Minibinder against a Pyrobaculum glycosyl transferase: mutant notes

The target is a glycosyl transferase family 2 protein from Pyrobaculum, possibly one domain of it, and the binder is a 64-residue minibinder.

Target sequence: MLPLIAAIAIYDFIHLLTEIRIRPGRLAPCRSVVVMATRGVKGWGRYRDFVDYVVVDDRRTAEEAEAAGLRALLNKYGGKSGALATALEELEAELYIFVDDDAVPGPWLDLLRRSCGRFATAYRWVLDRFQNAFSLGGFDWMVWKKTRFMYGGAMAIPGHRRREVAEALKVCPVDDMAVTAVAEDIEVLPYLVPMEPADGAWEFFIRQATAAKIGNAALWAMELVYYGLWTAAAVLFPPLFLLQAARTALRSRRALGRVDWVQVLLSPIERPLQFAVFLATIPRRCFRWRGRIVCGCSRQSRLPS

Starting binder: MSKLEEFKEKLGLSPREYAKKYKKRGFSKEEFKEIMLVFITGFGLDFSDEELEEVFSFWDEEDL

All structures and binding outcomes below were computed by a model, and none were measured in the lab.

The first mutant carried F43Y, on the third helix of the binder. For it, we'd expect binding to be weaker than the starting design's. F43 sat against R46, V104 and P105 of the target, a patch that offers both nonpolar surface and the long side chain of an arginine. Y43 kept all three contacts, and its side chain added a hydrogen bond to the backbone of the target's A103. Elsewhere, the binder's R25 gained a hydrogen bond to the backbone of the target's A198, while the binder's V38 lost its contact with the target's V104. That lost nonpolar contact may have contributed, but the contacts as a whole don't explain the drop. The starting design stayed the current lead, with F43 in place.

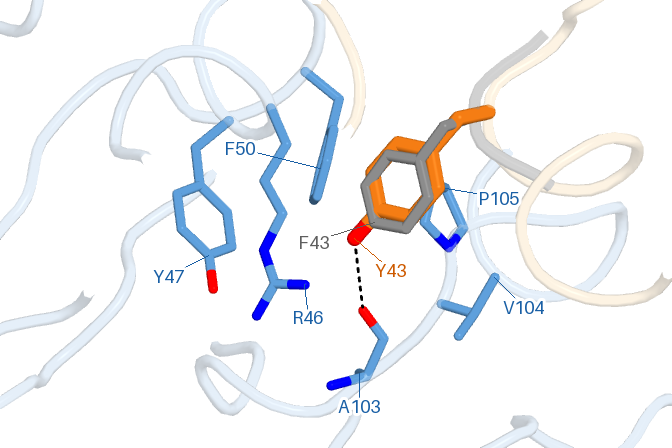
Close-up of F43Y with the target's R46, Y47, F50, A103, V104 and P105; the old side chain is gray, the new one orange and the target's residues blue. Each close-up shows one of several predicted models, with close polar atoms joined by dashes; the description keeps to bonds found in a majority of the models.

The second mutant changed the same residue to leucine, F43L. It was predicted to engage the target far less tightly than the current lead did. F43 had been filling the space by the target's R46, V104 and P105, and with L43 the model could no longer place the binder with confidence, so there are no new contacts to compare. Leucine is nonpolar like phenylalanine, but it is smaller and has no aromatic ring. The likely inference is that this patch needs the ring's bulk, which tyrosine had kept. The edit was dropped.

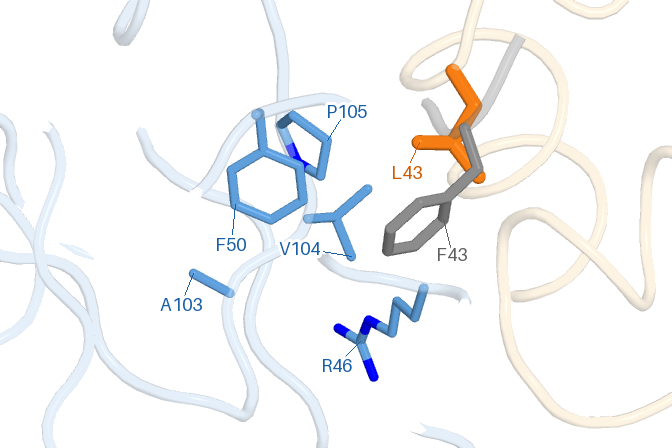
Close-up of F43L with the target's R46, F50, A103, V104 and P105.

Next came L11M, on the first helix. According to the prediction, this mutant bound the target better than the current lead. L11 had made only light contact with the target's R46, whereas M11 lay firmly against it. The neighboring K10 also settled against the target's G45 and R46, and F43 picked up the target's F50. There were losses too: the binder's K21 gave up a salt bridge with the target's E196, and Y22 gave up its contact with the target's P197. A plausible reason for the gain is that methionine's longer, unbranched side chain reached the arginine more fully. L11M was carried forward, making it part of the new current lead.

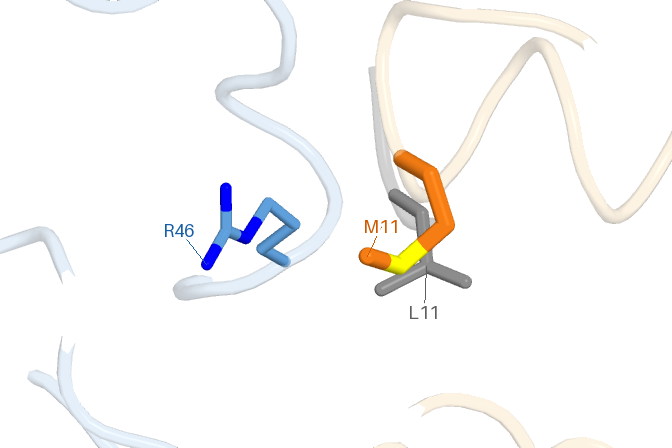
Close-up of L11M with the target's R46.

F43L was then tried again, this time alongside M11. The predicted effect on binding was strongly negative. In this lead, F43 touched four target residues, R46, F50, V104 and P105, and the model again found no reliable placement for the binder once leucine replaced it. The same inference holds as before: leucine's smaller, non-aromatic side chain probably can't do the work of the ring here, and M11 didn't make up for it. F43 was kept.

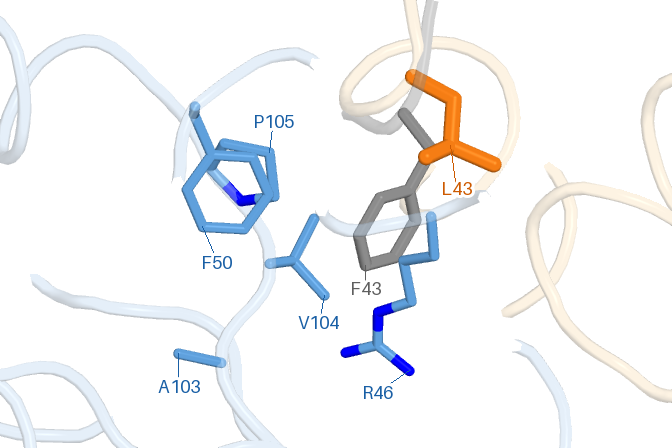
Close-up of F43L, in the binder carrying M11, with the target's R46, F50, A103, V104 and P105.

The next edit, F27L, was in a loop of the binder. Modelled in complex with the target, this mutant seemed no different as a binder from the current lead. F27 had rested against the target's D128. L27 was in only loose contact with D128 and its neighbors L127 and P197, as might be expected of a smaller side chain. At the same time, the K21 salt bridge with the target's E196 and the Y22 contact with the target's P197 both returned. These gains may have offset the looser fit at position 27. The lead kept F27.

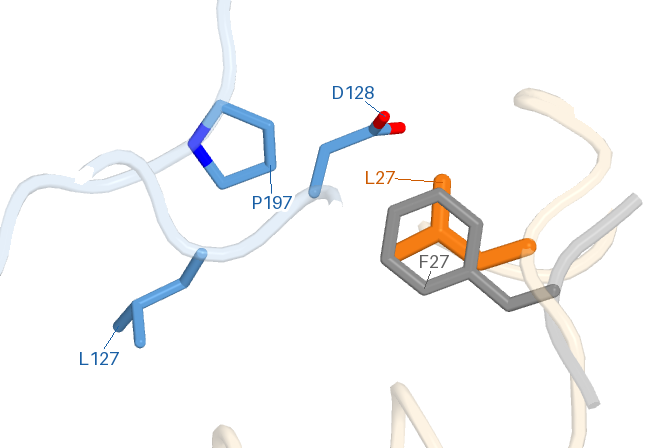
Close-up of F27L with the target's L127, D128 and P197.

K10A followed, on the first helix. In the model's ranking it came out worse than the current lead. K10 had done several jobs at once: it lay against the target's G45 and R46, shared backbone hydrogen bonds with R46, and formed a salt bridge with the target's D49. In the mutant, the whole binder sat differently on the target, and A10 was left with a single hydrogen bond from its backbone to the target's R114. Alanine has neither the length nor the charge to pair with an aspartate, which probably accounts for at least part of the loss. K10 stayed.

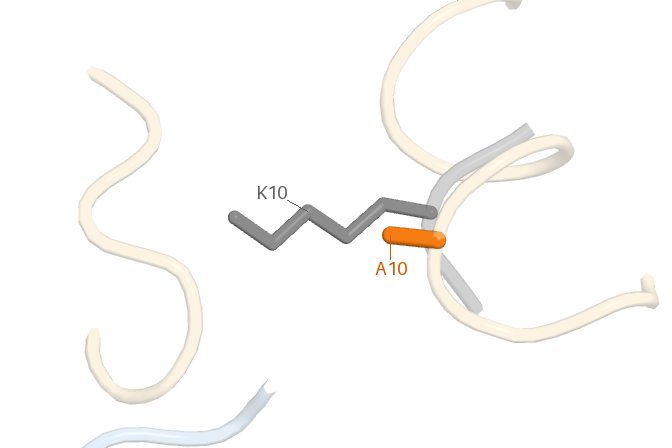
Close-up of K10A, with the old binder laid onto the new pose; no target residue is close enough to be drawn.

The following mutant was E31A, on the third helix. For this one, we'd expect binding to be much weaker than the current lead's. E31 had rested against the target's R129, a positively charged residue that suits a glutamate. A31 made only slight contact with the target's L127 and D128. Two contacts appeared elsewhere, the binder's L13 against the target's K42 and a hydrogen bond from the R25 side chain to the backbone of the target's P197, but they didn't rescue the prediction. The inference is that the acidic side chain by R129 matters a good deal. The lead was unchanged.

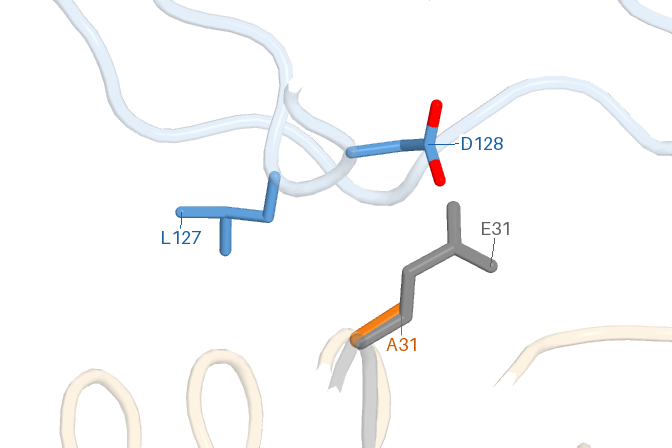
Close-up of E31A, with the old binder laid onto the new pose and the target's L127 and D128 drawn.

G12D placed an acidic residue in the loop after the first helix. The binder bearing it was predicted to engage the target far less tightly than the current lead. G12 had only brushed the target's K42 and G43. D12 formed a salt bridge with the target's R114, a natural match of opposite charges, but the binder shifted on the target. K10 lost its contacts with the target's G45 and R46, and F27 lost its contact with the target's D128. One new salt bridge probably didn't pay for those losses. G12 was retained.

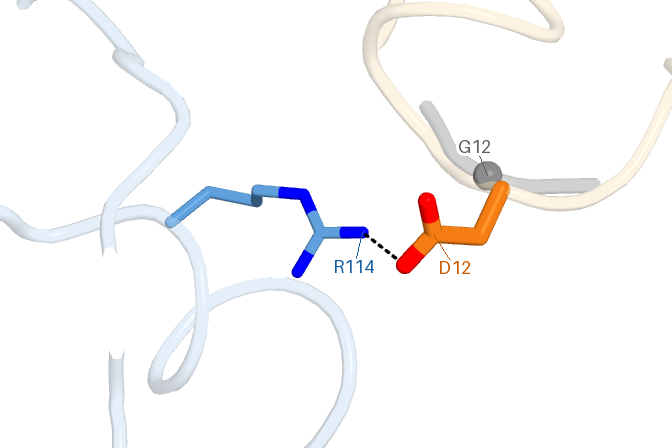
Close-up of G12D, with the old binder laid onto the new pose and the target's R114 drawn.

F27M returned to the loop position where leucine had been tried. According to the prediction, this mutant bound the target better than the current lead. M27 rested against the target's D128 just as F27 had, so its own contact doesn't account for the gain. The changes were on the first two helices, around the target's R46: M11 traded its side-chain contact for a hydrogen bond from its backbone to R46, and the binder's Y18 gained a hydrogen bond to the same arginine. Those polar contacts may be what helped, though how the edit led to them isn't clear. F27M joined L11M in the new current lead.

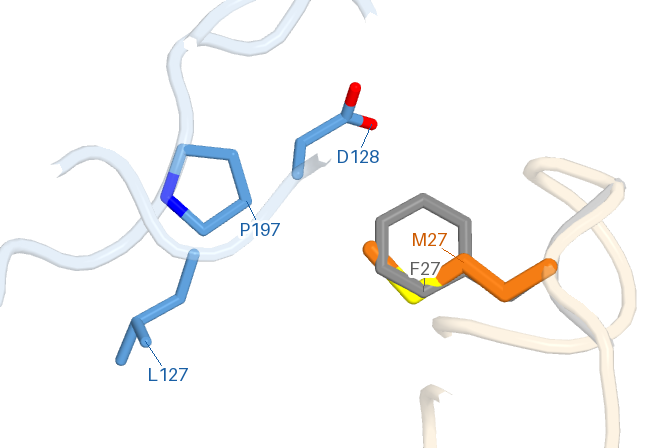
Close-up of F27M with the target's L127, D128 and P197.

F43Y was then retested in this improved binder. Its predicted effect on binding was neutral. Y43 kept F43's contacts with the target's R46, V104 and P105, added F50, and again hydrogen-bonded through its side chain to the backbone of the target's A103. M11 went back to lying against the target's R46, and the binder's E34 formed a salt bridge with the target's R129. In exchange, the hydrogen bonds to R46 from the M11 backbone and from Y18 were gone. Gains and losses seem to have roughly cancelled. F43 remained in the lead.

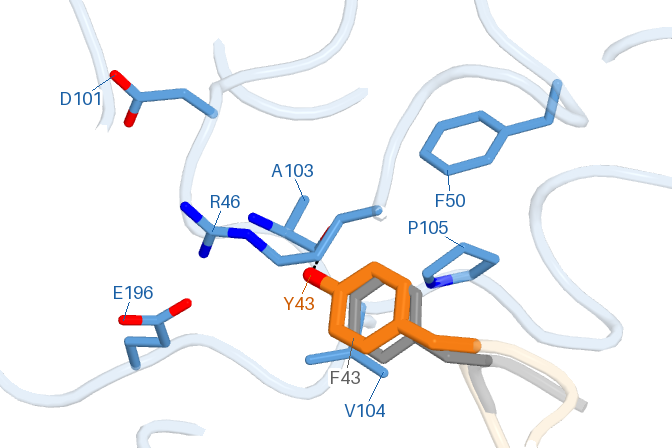
Close-up of F43Y, in the binder carrying M11 and M27, with the target's R46, F50, D101, A103, V104, P105 and E196.

T41K was also on the third helix, at a position with no steady contact with the target. Modelled in the complex, the mutant seemed on par with the current lead. K41 only grazed the target's L256, a nonpolar residue that gives a lysine's charge nothing to pair with. The binder's E34 gained a salt bridge with the target's R129, but that didn't shift the prediction noticeably. T41 was left as it was.

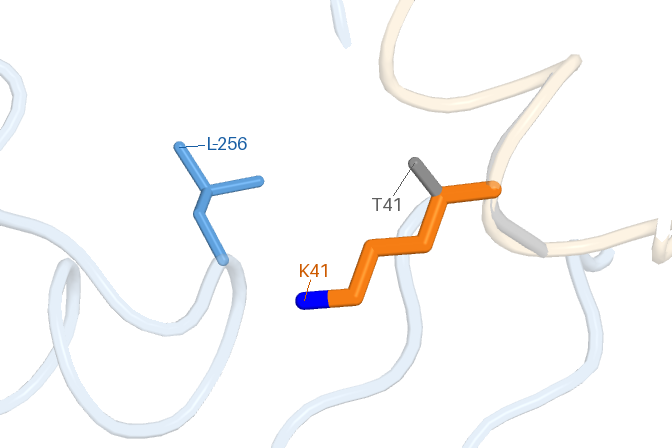
Close-up of T41K with the target's L256.

K10Y tested a large aromatic residue where alanine had already been tried. The model ranked it below the current lead. Y10 held on to much of what K10 had: it lay against the target's G45 and R46 and kept the backbone hydrogen bonds with R46. The salt bridge with the target's D49, however, became a hydrogen bond, and Y18 lost its own hydrogen bond to R46. Tyrosine is uncharged, so the weaker pairing with D49 is a likely part of the reason. K10 stayed in the lead.

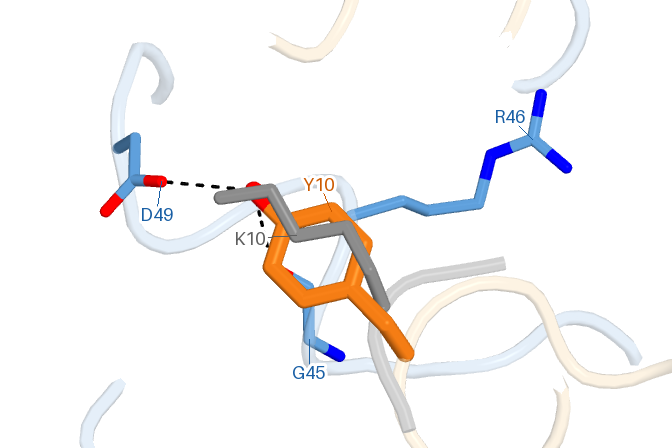
Close-up of K10Y with the target's G45, R46 and D49.

E31F put a bulky nonpolar side chain where E31 had been. For this mutant, we'd expect binding to be much weaker than the current lead's. In the lead, E31 lay against the target's R129 and its side chain hydrogen-bonded to that residue's backbone, despite the like charge of the target's D128 nearby. With F31, the model could not settle on a trustworthy placement. Phenylalanine, like alanine, can offer neither the negative charge nor the hydrogen bond, which fits both results at this position. The edit was not kept.

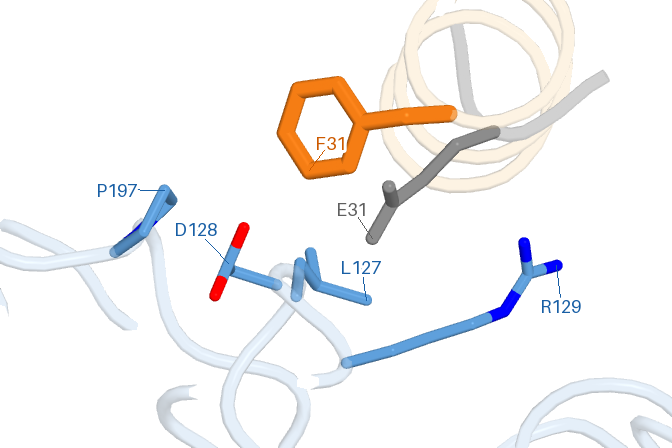
Close-up of E31F with the target's L127, D128, R129 and P197.

R25Q was on the second helix. The binder bearing it was predicted to engage the target less tightly than the current lead. R25 had rested against the target's P197, with its side chain hydrogen-bonded to the backbone of the target's A198. In the mutant, the binder took up a different pose, and Q25 had only faint contact with the target's P105, G106, P107 and R258. Glutamine is shorter and uncharged, so it may not have held the arginine's place. R25 was kept.

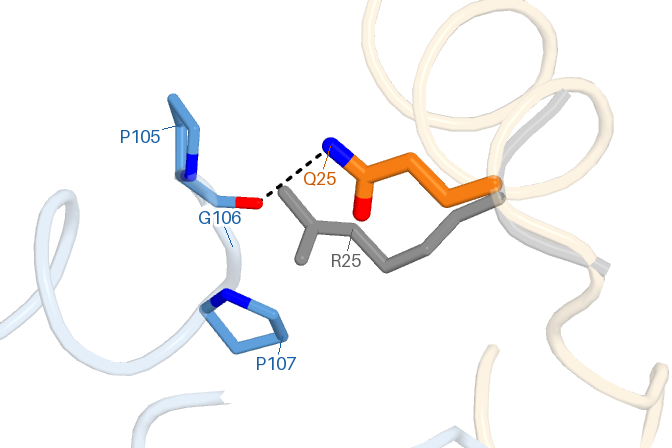
Close-up of R25Q, with the old binder laid onto the new pose and the target's P105, G106 and P107 drawn.

That was the last mutant. The overall best is the lead carrying L11M + F27M, predicted to bind far better than the starting design.

Final binder: MSKLEEFKEKMGLSPREYAKKYKKRGMSKEEFKEIMLVFITGFGLDFSDEELEEVFSFWDEEDL

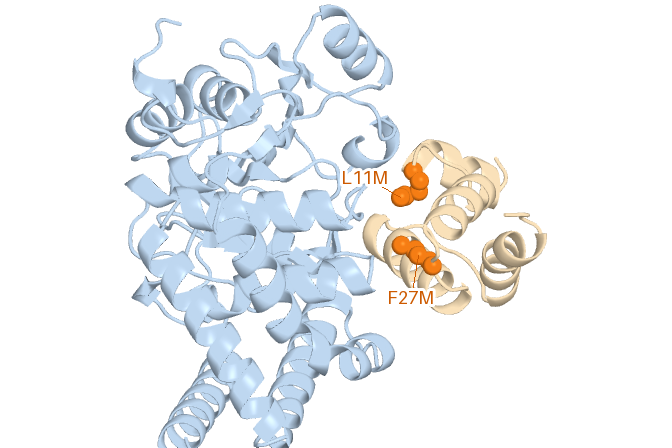
The whole final complex, with the target in pale blue, the binder in pale orange, and the side chains that differ from the start shown as orange spheres.

Taken together, the predictions favor a binder that meets the target's charged residues with matching charges and fills its nonpolar patch with an aromatic ring. Position 31 should be a glutamate, facing the target's R129; losing it was costly with both a small and a bulky replacement. Position 10 favors lysine, whose charge pairs with the target's D49, and neither alanine nor tyrosine did as well. Position 43 needs an aromatic side chain against the target's R46, V104 and P105. Leucine failed badly there twice, while tyrosine was worse in one background and equal in another, so phenylalanine is the safer choice.

Methionine was favored at position 11, by the target's R46, and at position 27, by D128, where leucine only matched phenylalanine. Arginine is preferred over glutamine at position 25, near the target's P197 and A198. An aspartate at position 12 is best avoided, since its new salt bridge came with a shifted pose, and a lysine at position 41 brought no clear benefit. The lessons for positions 11, 12, 25 and 41 each rest on a single substitution, so they are more tentative than the rest.